The target is a bacterial toxin.

Target sequence: MNAYDLIPEAEADLRSILRYTIEQWGVEQAQRYADLLEAGFHKIATKKAASRTFSEVYPQIRVTKCEHHYIFYLPQQPTFSRPLILAVLHERMDLVSRLKSRLE

Starting nanobody, numbered sequentially along the chain: EVQLVESGGGLVQPGRSLTLSCAASGFTVSYANLGWYRQAPGKQRELVAAIVLRFTDYADSVKGRFTISRDNAKNSIYLQMNSLRPEDTALYYCAKVEYVDGDGDDGEETIYWGQGTQVTVSS

Predicted complex (target, then binder):
Amino acid sequence: MNAYDLIPEAEADLRSILRYTIEQWGVEQAQRYADLLEAGFHKIATKKAASRTFSEVYPQIRVTKCEHHYIFYLPQQPTFSRPLILAVLHERMDLVSRLKSRLE
Amino acid sequence: EVQLVESGGGLVQPGRSLTLSCAASGFTVSYANLGWYRQAPGKQRELVAAIVLRFTDYADSVKGRFTISRDNAKNSIYLQMNSLRPEDTALYYCAKVEYVDGDGDDGEETIYWGQGTQVTVSS
């Protein structure tokens, strides 16, 4: 079992990030960035990520920053056995609009 | 005041279906972390199913047989229980779970319980 899960939309986020990074800086840089993001996911899974609540409307959702992206997730808790990664969004995106469309 | 009122329990034969309901008041179910727990005689209370937003999780013992759902208009959640087995016999509780994540640490959890509704699966 993985230490965390990603919803399909979050997997698509990763694919887009890596495709863009390959196009701009090549495969080696994309691999390095993928490793940094994976380290961020592991911090979430081990409860070592510095995080905050996304909004008072969605108090269950945590946000942590990893490099140039925000990672949105539901933390591991008695009702959810593993963290669930909801989104990996670039810091300059409309975070509220992009995330909200995935929650309902 | 948070209130949760369960209904729909009863005596059913193995293999049959039953739907539990939980009417909530004092908060809106739309964004709450809600679940169904059960406690069989002599056992600890255990999580059966949970729902937050559109995301759900289930105990392995009920996966594929039970479905949690939410009706925002009725401010209620439900547990559809199919293919019931004698080991599903228990007092079933609706619960609202408040989880406050500490910065990088485990969060604190407060659980608001309903009174419970009995489900008995017997020949």
């Amino acid at each position: 079992m993985n230490a965390y899960d990603l919803i399909p939309e979050a997997e698509a986020d990763l694919r887009s990030i890596l495709r863009y990074t390959i196009e701009q800086w090549g495969v080696e840089q994309a691999q390095r960035y993928a490793d940094l993001l994976e380290a961020g996911f592991h911090k979430i899974a081990t409860k070592k990520a510095a995080s905050r609540t996304f909004s008072e409307v969605y108090p269950q959702i945590r946000v942590t920053k990893c490099e140039h992206h925000y990672i949105f997730y539901l933390p591991q808790q008695p009702t959810f056995s593993r963290p669930l990664i909801l989104a990996v969004l670039h810091e300059r995106m409309d975070l509220v609009s992009r995330l909200k469309s995935r929650l309902e | 005041e948070v209130q949760l009122v369960e209904s729909g329990g009863g005596l059913v034969q193995p293999g049959r279906s039953l739907t539990l309901s939980c009417a909530a008041s004092g908060f809106t179910v739309s964004y709450a972390n809600l679940g169904w727990y059960r406690q069989a005689p002599g056992k600890q209370r255990e999580l059966v199913a949970a729902i937050v937003l559109r995301f759900t999780d289930y105990a392995d013992s009920v996966k594929g047989r039970f479905t949690i759902s939410r009706d925002n208009a009725k401010n209620s959640i439900y547990l559809q229980m199919n293919s019931l087995r004698p080991e599903d016999t228990a007092l079933y509780y609706c619960a609202k779970v408040e989880y406050v994540d500490g910065d990088g640490d485990d969060g604190e959890e407060t659980i608001y319980w309903g009174q419970g509704t009995q489900v008995t699966v017997s020949s």

All structures and binding outcomes described here are computed, not measured.

The first step puts isoleucine in place of Tyr99 in the binder's CDR3, and the variant is predicted to bind about as well as the start. Tyrosine hydrogen-bonds to target Lys47 and the Gln76 backbone and rests against Pro75 and Gln77, whereas isoleucine only grazes the latter pair. Contacts gained elsewhere may compensate. The start remains the template, meaning the best design so far, on which each edit is made.

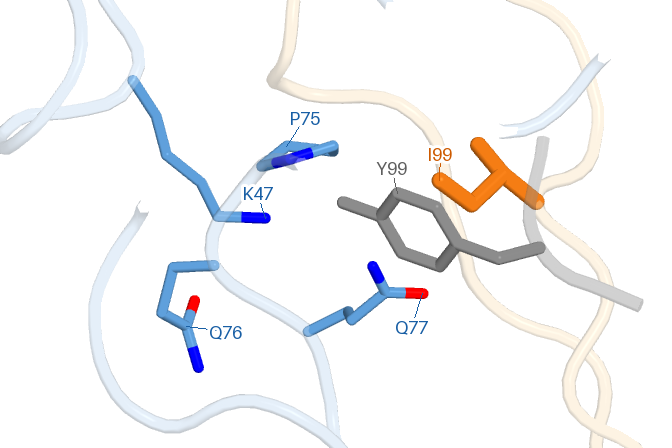
Isoleucine in place of Tyr99, with the old side chain gray, the new one orange, and target Lys47, Pro75, Gln76 and Gln77 blue. Throughout, dashed lines are the polar contacts of just the one model drawn; the text goes by what most predictions agree on, which may be fewer bonds.

With phenylalanine in place of Arg54 in CDR2, the binder is predicted to underperform the template by a wide margin. Arginine forms a salt bridge with target Glu9, hydrogen-bonds to the Arg102 backbone and lies against Leu103. Phenylalanine cannot make those polar bonds, a likely cause, though the variant's placement is too uncertain to describe.

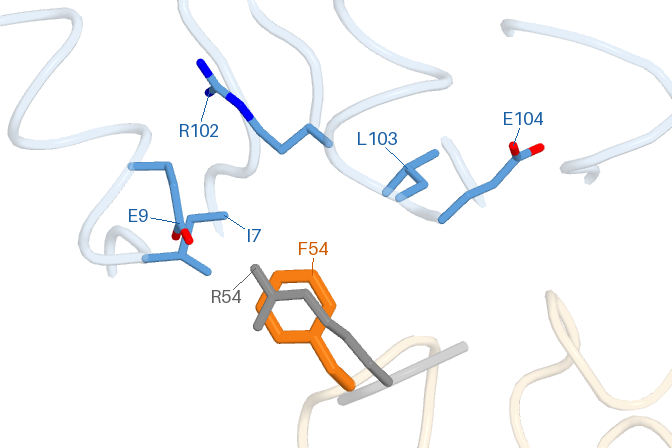
Phenylalanine in place of Arg54, with target Glu9, Arg102 and Leu103.

Predicted binding is preserved with lysine in place of Tyr99. Lysine finds no lasting partner on the target, while binder Gly104 and Asp105 pick up contacts. The tyrosine again appears dispensable, but the template stays as it is.

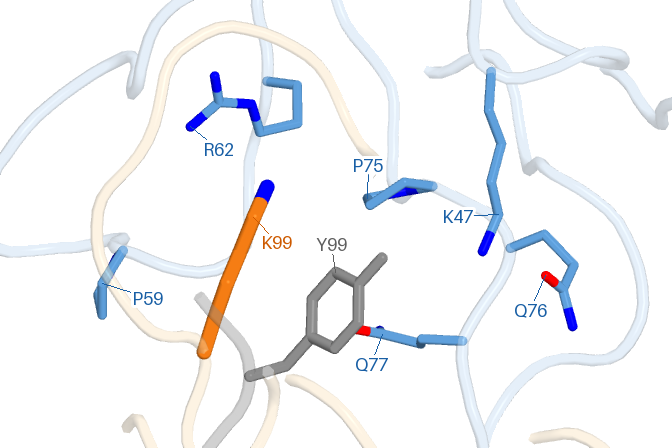
Lysine in place of Tyr99, with target Lys47, Arg62, Pro75 and Gln77.

Tryptophan in place of Asp101 in CDR3 is expected to leave the binder about equally potent. A salt bridge to target Arg62 gives way to packing against Arg62 and Pro75 and a hydrogen bond to the Pro59 backbone. This looks like an even trade, and the edit is not kept.

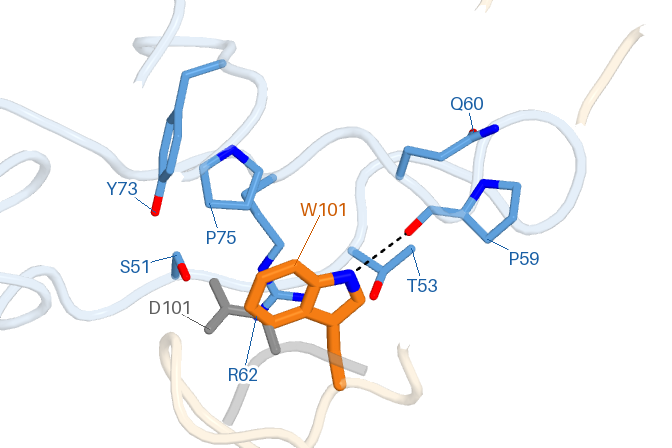
Tryptophan in place of Asp101, with target Pro59, Arg62 and Pro75.

Once proline is put in place of Tyr99, the modelled interaction is strengthened. Proline gives up the tyrosine's contacts and settles against target Pro59 and Gln60. Elsewhere, binder Asn33, Tyr37 and Ala50 gain contacts, while Tyr31 loses a backbone hydrogen bond and Asp101 its salt bridge. Because proline restricts the backbone, it may hold CDR3 in a shape that suits this surface. This variant becomes the template.

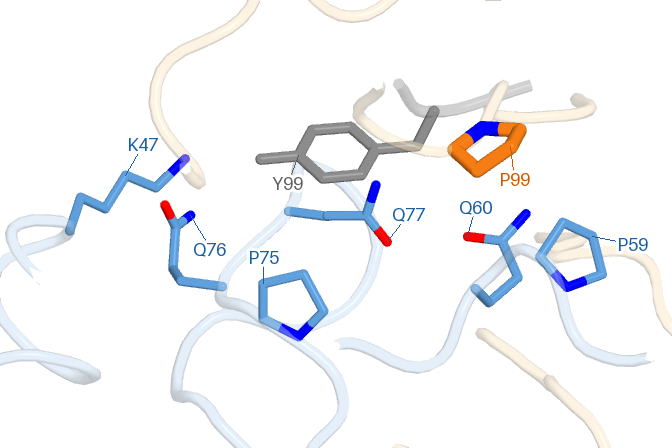
Proline in place of Tyr99, with target Pro59, Gln60, Pro75 and Gln77.

If arginine is put in place of Pro99, binding is predicted to go down. The packing against target Pro59 and Gln60 disappears, as do backbone hydrogen bonds from binder Val97 and Val100, and a positive charge sits near target Lys47 and Arg62. Repulsion may contribute, but lysine did about as well as tyrosine here, so losing proline's fit may matter more. Proline stays.

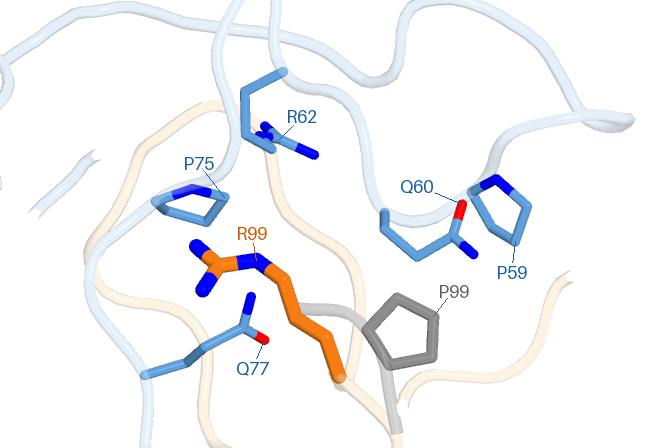
Arginine in place of Pro99, with target Pro59, Gln60 and Arg62.

The variant with tryptophan in place of Val52, in CDR2, is predicted to bind better. Valine touches target Gln60 and Phe80; the larger indole ring keeps these and also reaches Ile61, Leu74 and Leu86. Binder Asn33, Leu53 and Phe55 give up some packing, but fuller coverage of this hydrophobic patch probably outweighs that. The edit joins Pro99 in the template.

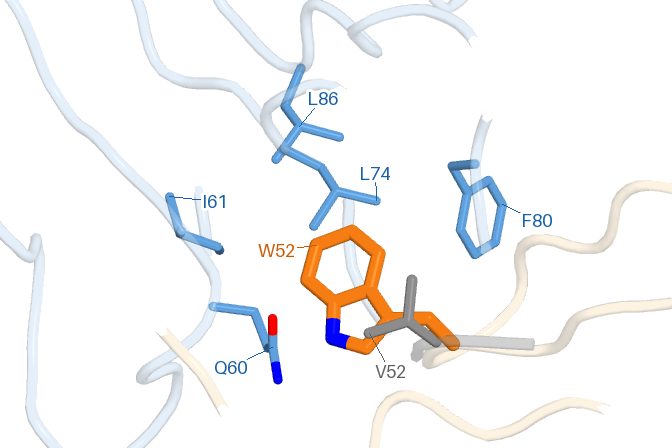
Tryptophan in place of Val52, with target Gln60, Ile61, Leu74, Phe80 and Leu86.

With alanine in place of Trp52, the binder underperforms the template in predicted binding. Of the tryptophan's partners, the methyl group reaches only target Phe80. Binder Leu53 regains its contact with target Ile61, apparently too little to replace the missing bulk, and tryptophan is retained.

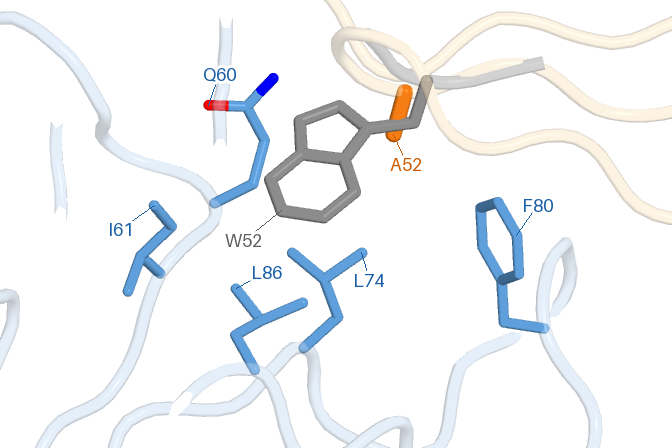
Alanine in place of Trp52, with target Ile61, Leu74, Phe80 and Leu86.

Computed binding is preserved with aspartate in place of Gly104 in CDR3. Glycine makes a backbone-to-backbone hydrogen bond with target Ser51, while aspartate merely brushes target Ala49, Ala50, Ser51 and Arg62. Binder Asp103 takes over the bond, which may explain the tolerance. The template is unchanged.

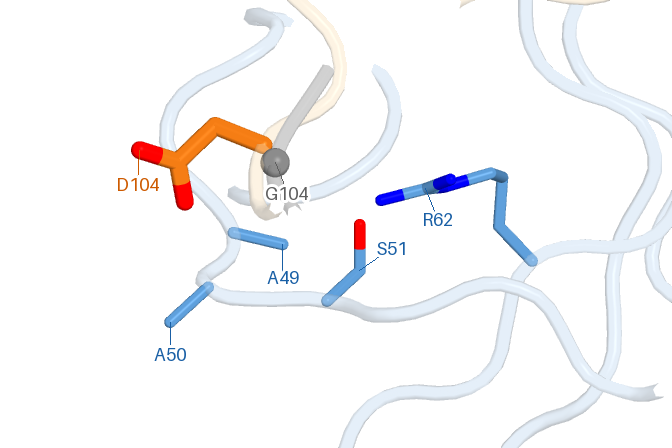
Aspartate in place of Gly104, with target Ala49, Ala50, Ser51 and Arg62.

Leucine in place of Ile111, also in CDR3, is predicted to leave the binder about as potent as the template. Isoleucine leans on target Pro78, but leucine holds no consistent contact, and binder Asp105 loses polar bonds as Glu109 gains one. The contacts do not explain why these losses cost so little. Isoleucine stays.

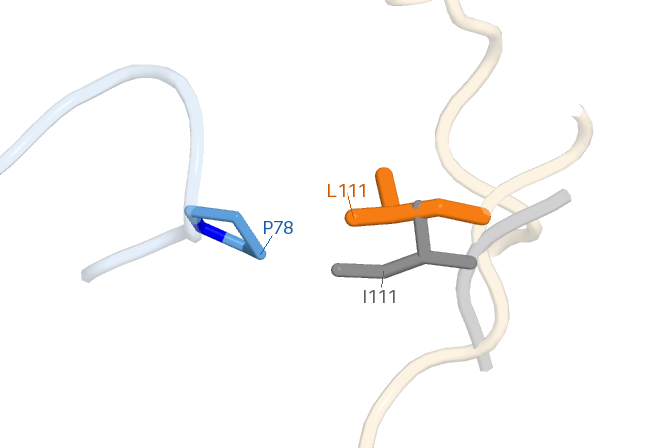
Leucine in place of Ile111, with target Pro78.

Once asparagine is put in place of Asp57 in CDR2, the predicted interaction is strengthened. Both side chains lie against target Phe80, but asparagine adds a hydrogen bond to the Thr79 backbone. Its amide can donate such a bond where a carboxylate cannot, and a neutral group is easier to bury beside an aromatic ring; either could account for the gain. The template now carries Trp52, Asn57 and Pro99.

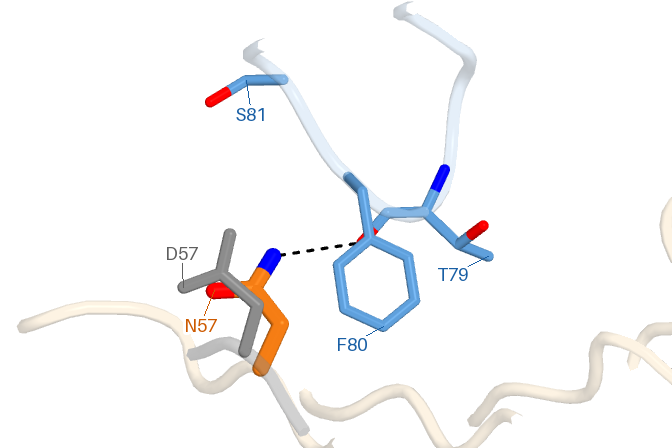
Asparagine in place of Asp57, with target Thr79, Phe80 and Ser81.

If tyrosine is put in place of Arg54, binding is expected to go down. The ring still meets target Leu103, but the salt bridge to Glu9 and the hydrogen bond to the Arg102 backbone are gone. Together with the phenylalanine step, this suggests that packing alone cannot replace arginine's polar bonds. Arginine is kept.

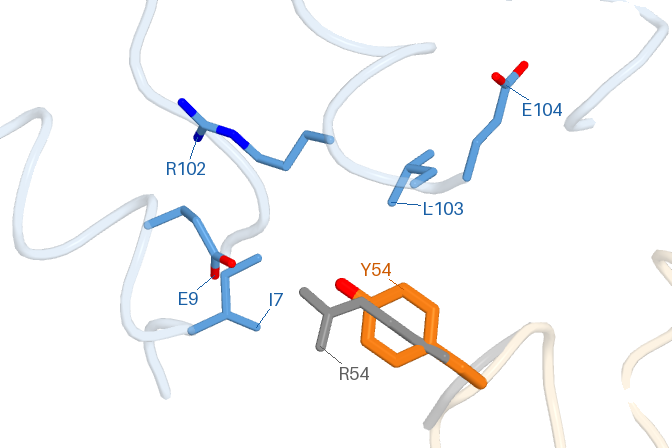
Tyrosine in place of Arg54, with target Glu9, Arg102 and Leu103.

Modelled binding is preserved with alanine in place of Asp103 in CDR3. The aspartate only skims target Ser51 and Arg62, so there is probably little to lose. Alanine's backbone hydrogen-bonds to Arg62 as binder Gly102 lets go of it. The edit is not carried forward.

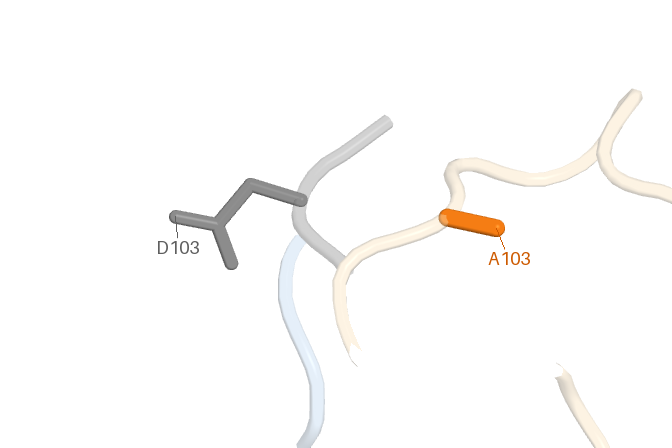
Alanine in place of Asp103, with the old binder laid onto the new pose and no target residue near enough to draw.

The variant with arginine in place of Tyr31, in CDR1, is predicted to bind about as well as the template. Arginine keeps the contact with target Tyr58, adds Val57 and forms a salt bridge with Glu104. Binder Asp105 meanwhile loses hydrogen bonds to target Ser51 and Tyr73, perhaps cancelling the benefit. Tyrosine remains.

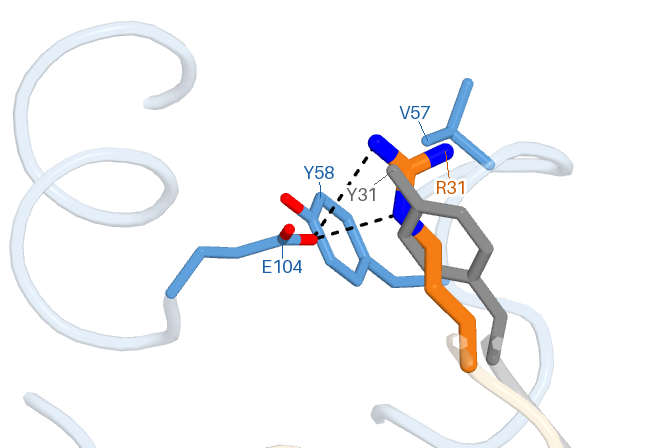
Arginine in place of Tyr31, with target Val57, Tyr58 and Glu104.

With alanine in place of Gly102 in CDR3, the binder is computed to match the template. Glycine's backbone hydrogen bond to target Arg62 gives way to glancing contact with Ser51 and Arg62, and binder Asp105 loses contacts too. This stretch of the loop may contribute little to binding. The template stands.

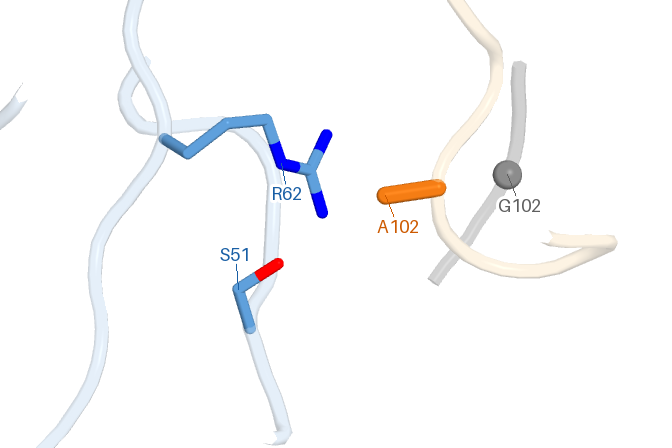
Alanine in place of Gly102, with target Ser51 and Arg62.

Binding with serine in place of Gly104 is predicted to be preserved. Serine sits only loosely by target Ala49, Ser51 and Arg62. As in the aspartate step at this position, the backbone bond to Ser51 passes to binder Asp103, suggesting an adaptable loop. Glycine is retained.

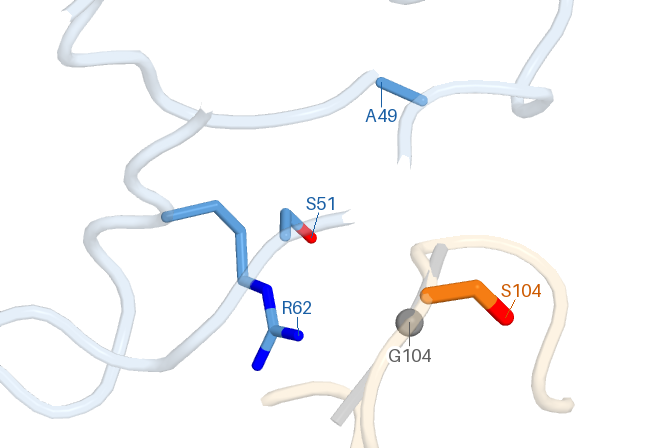
Serine in place of Gly104, with target Ala49, Ser51 and Arg62.

Glutamine in place of Asp103 is expected to leave potency about the same. Where aspartate has only marginal contacts, glutamine bonds backbone to backbone with target Ser51. Like alanine here, it engages through the main chain, which may be why the side chain makes little difference. The edit is set aside.

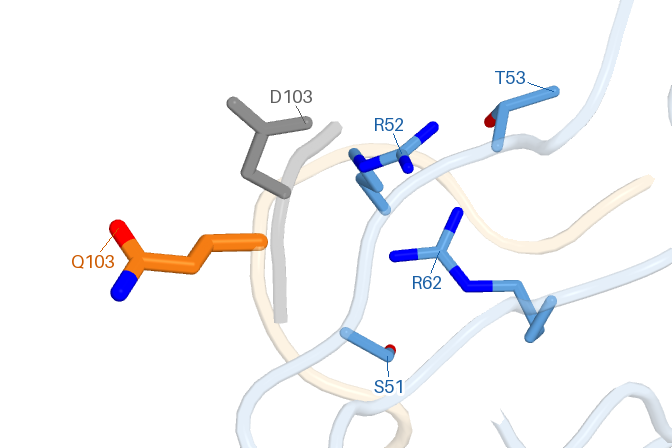
Glutamine in place of Asp103, with target Ser51, Arg52, Thr53 and Arg62.

If methionine is put in place of Phe55 in CDR2, predicted binding goes down. The phenyl ring nestles among target Ile7, Phe80, Leu84 and Leu86. Methionine keeps Phe80 and Leu84 and adds Leu103, but loses Ile7 and Leu86, while polar contacts shift in the binder's other loops. A broad, rigid ring probably fills this site better than a flexible chain, and phenylalanine stays.

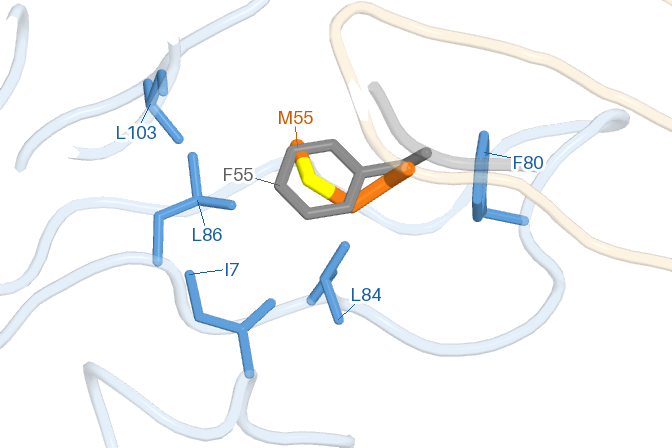
Methionine in place of Phe55, with target Ile7, Phe80, Leu84, Leu86 and Leu103.

The best design overall has tryptophan in place of Val52, asparagine in place of Asp57 and proline in place of Tyr99. It is predicted to bind far better than the start, and its interface is modelled with confidence.

Final sequence: EVQLVESGGGLVQPGRSLTLSCAASGFTVSYANLGWYRQAPGKQRELVAAIWLRFTNYADSVKGRFTISRDNAKNSIYLQMNSLRPEDTALYYCAKVEPVDGDGDDGEETIYWGQGTQVTVSS

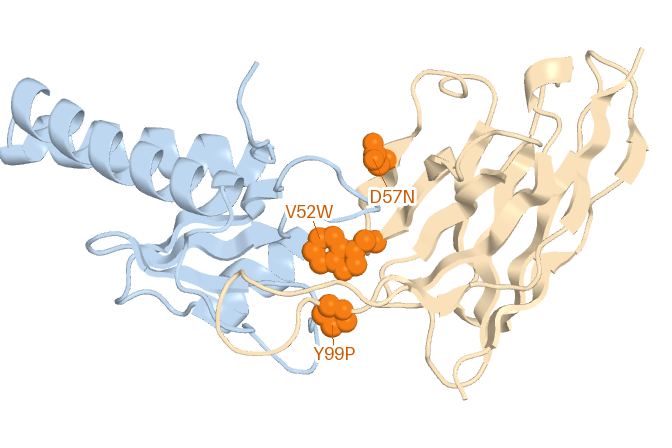
The whole final complex, with the target pale blue, the binder pale orange and the side chains that differ from the start as orange spheres.

Against this target, the predictions favor a binder whose CDR2 covers the hydrophobic surface around target Phe80, with a large aromatic side chain such as tryptophan at binder position 52 and phenylalanine at 55. Alongside these they favor well-matched polar groups: arginine at 54, to pair with target Glu9 and the Arg102 backbone, and a neutral amide at 57, to bond with the target's Thr79 backbone. In CDR3 they favor proline at 99, seated against target Pro59 and Gln60.

They argue against a small side chain at binder position 52, an aromatic at 54, methionine at 55, and trading the proline at 99 for arginine. The edits tried at binder positions 31, 101 to 104 and 111 make little predicted difference, even where they add a salt bridge or hydrogen bond, so a new contact alone is no assurance of a better design.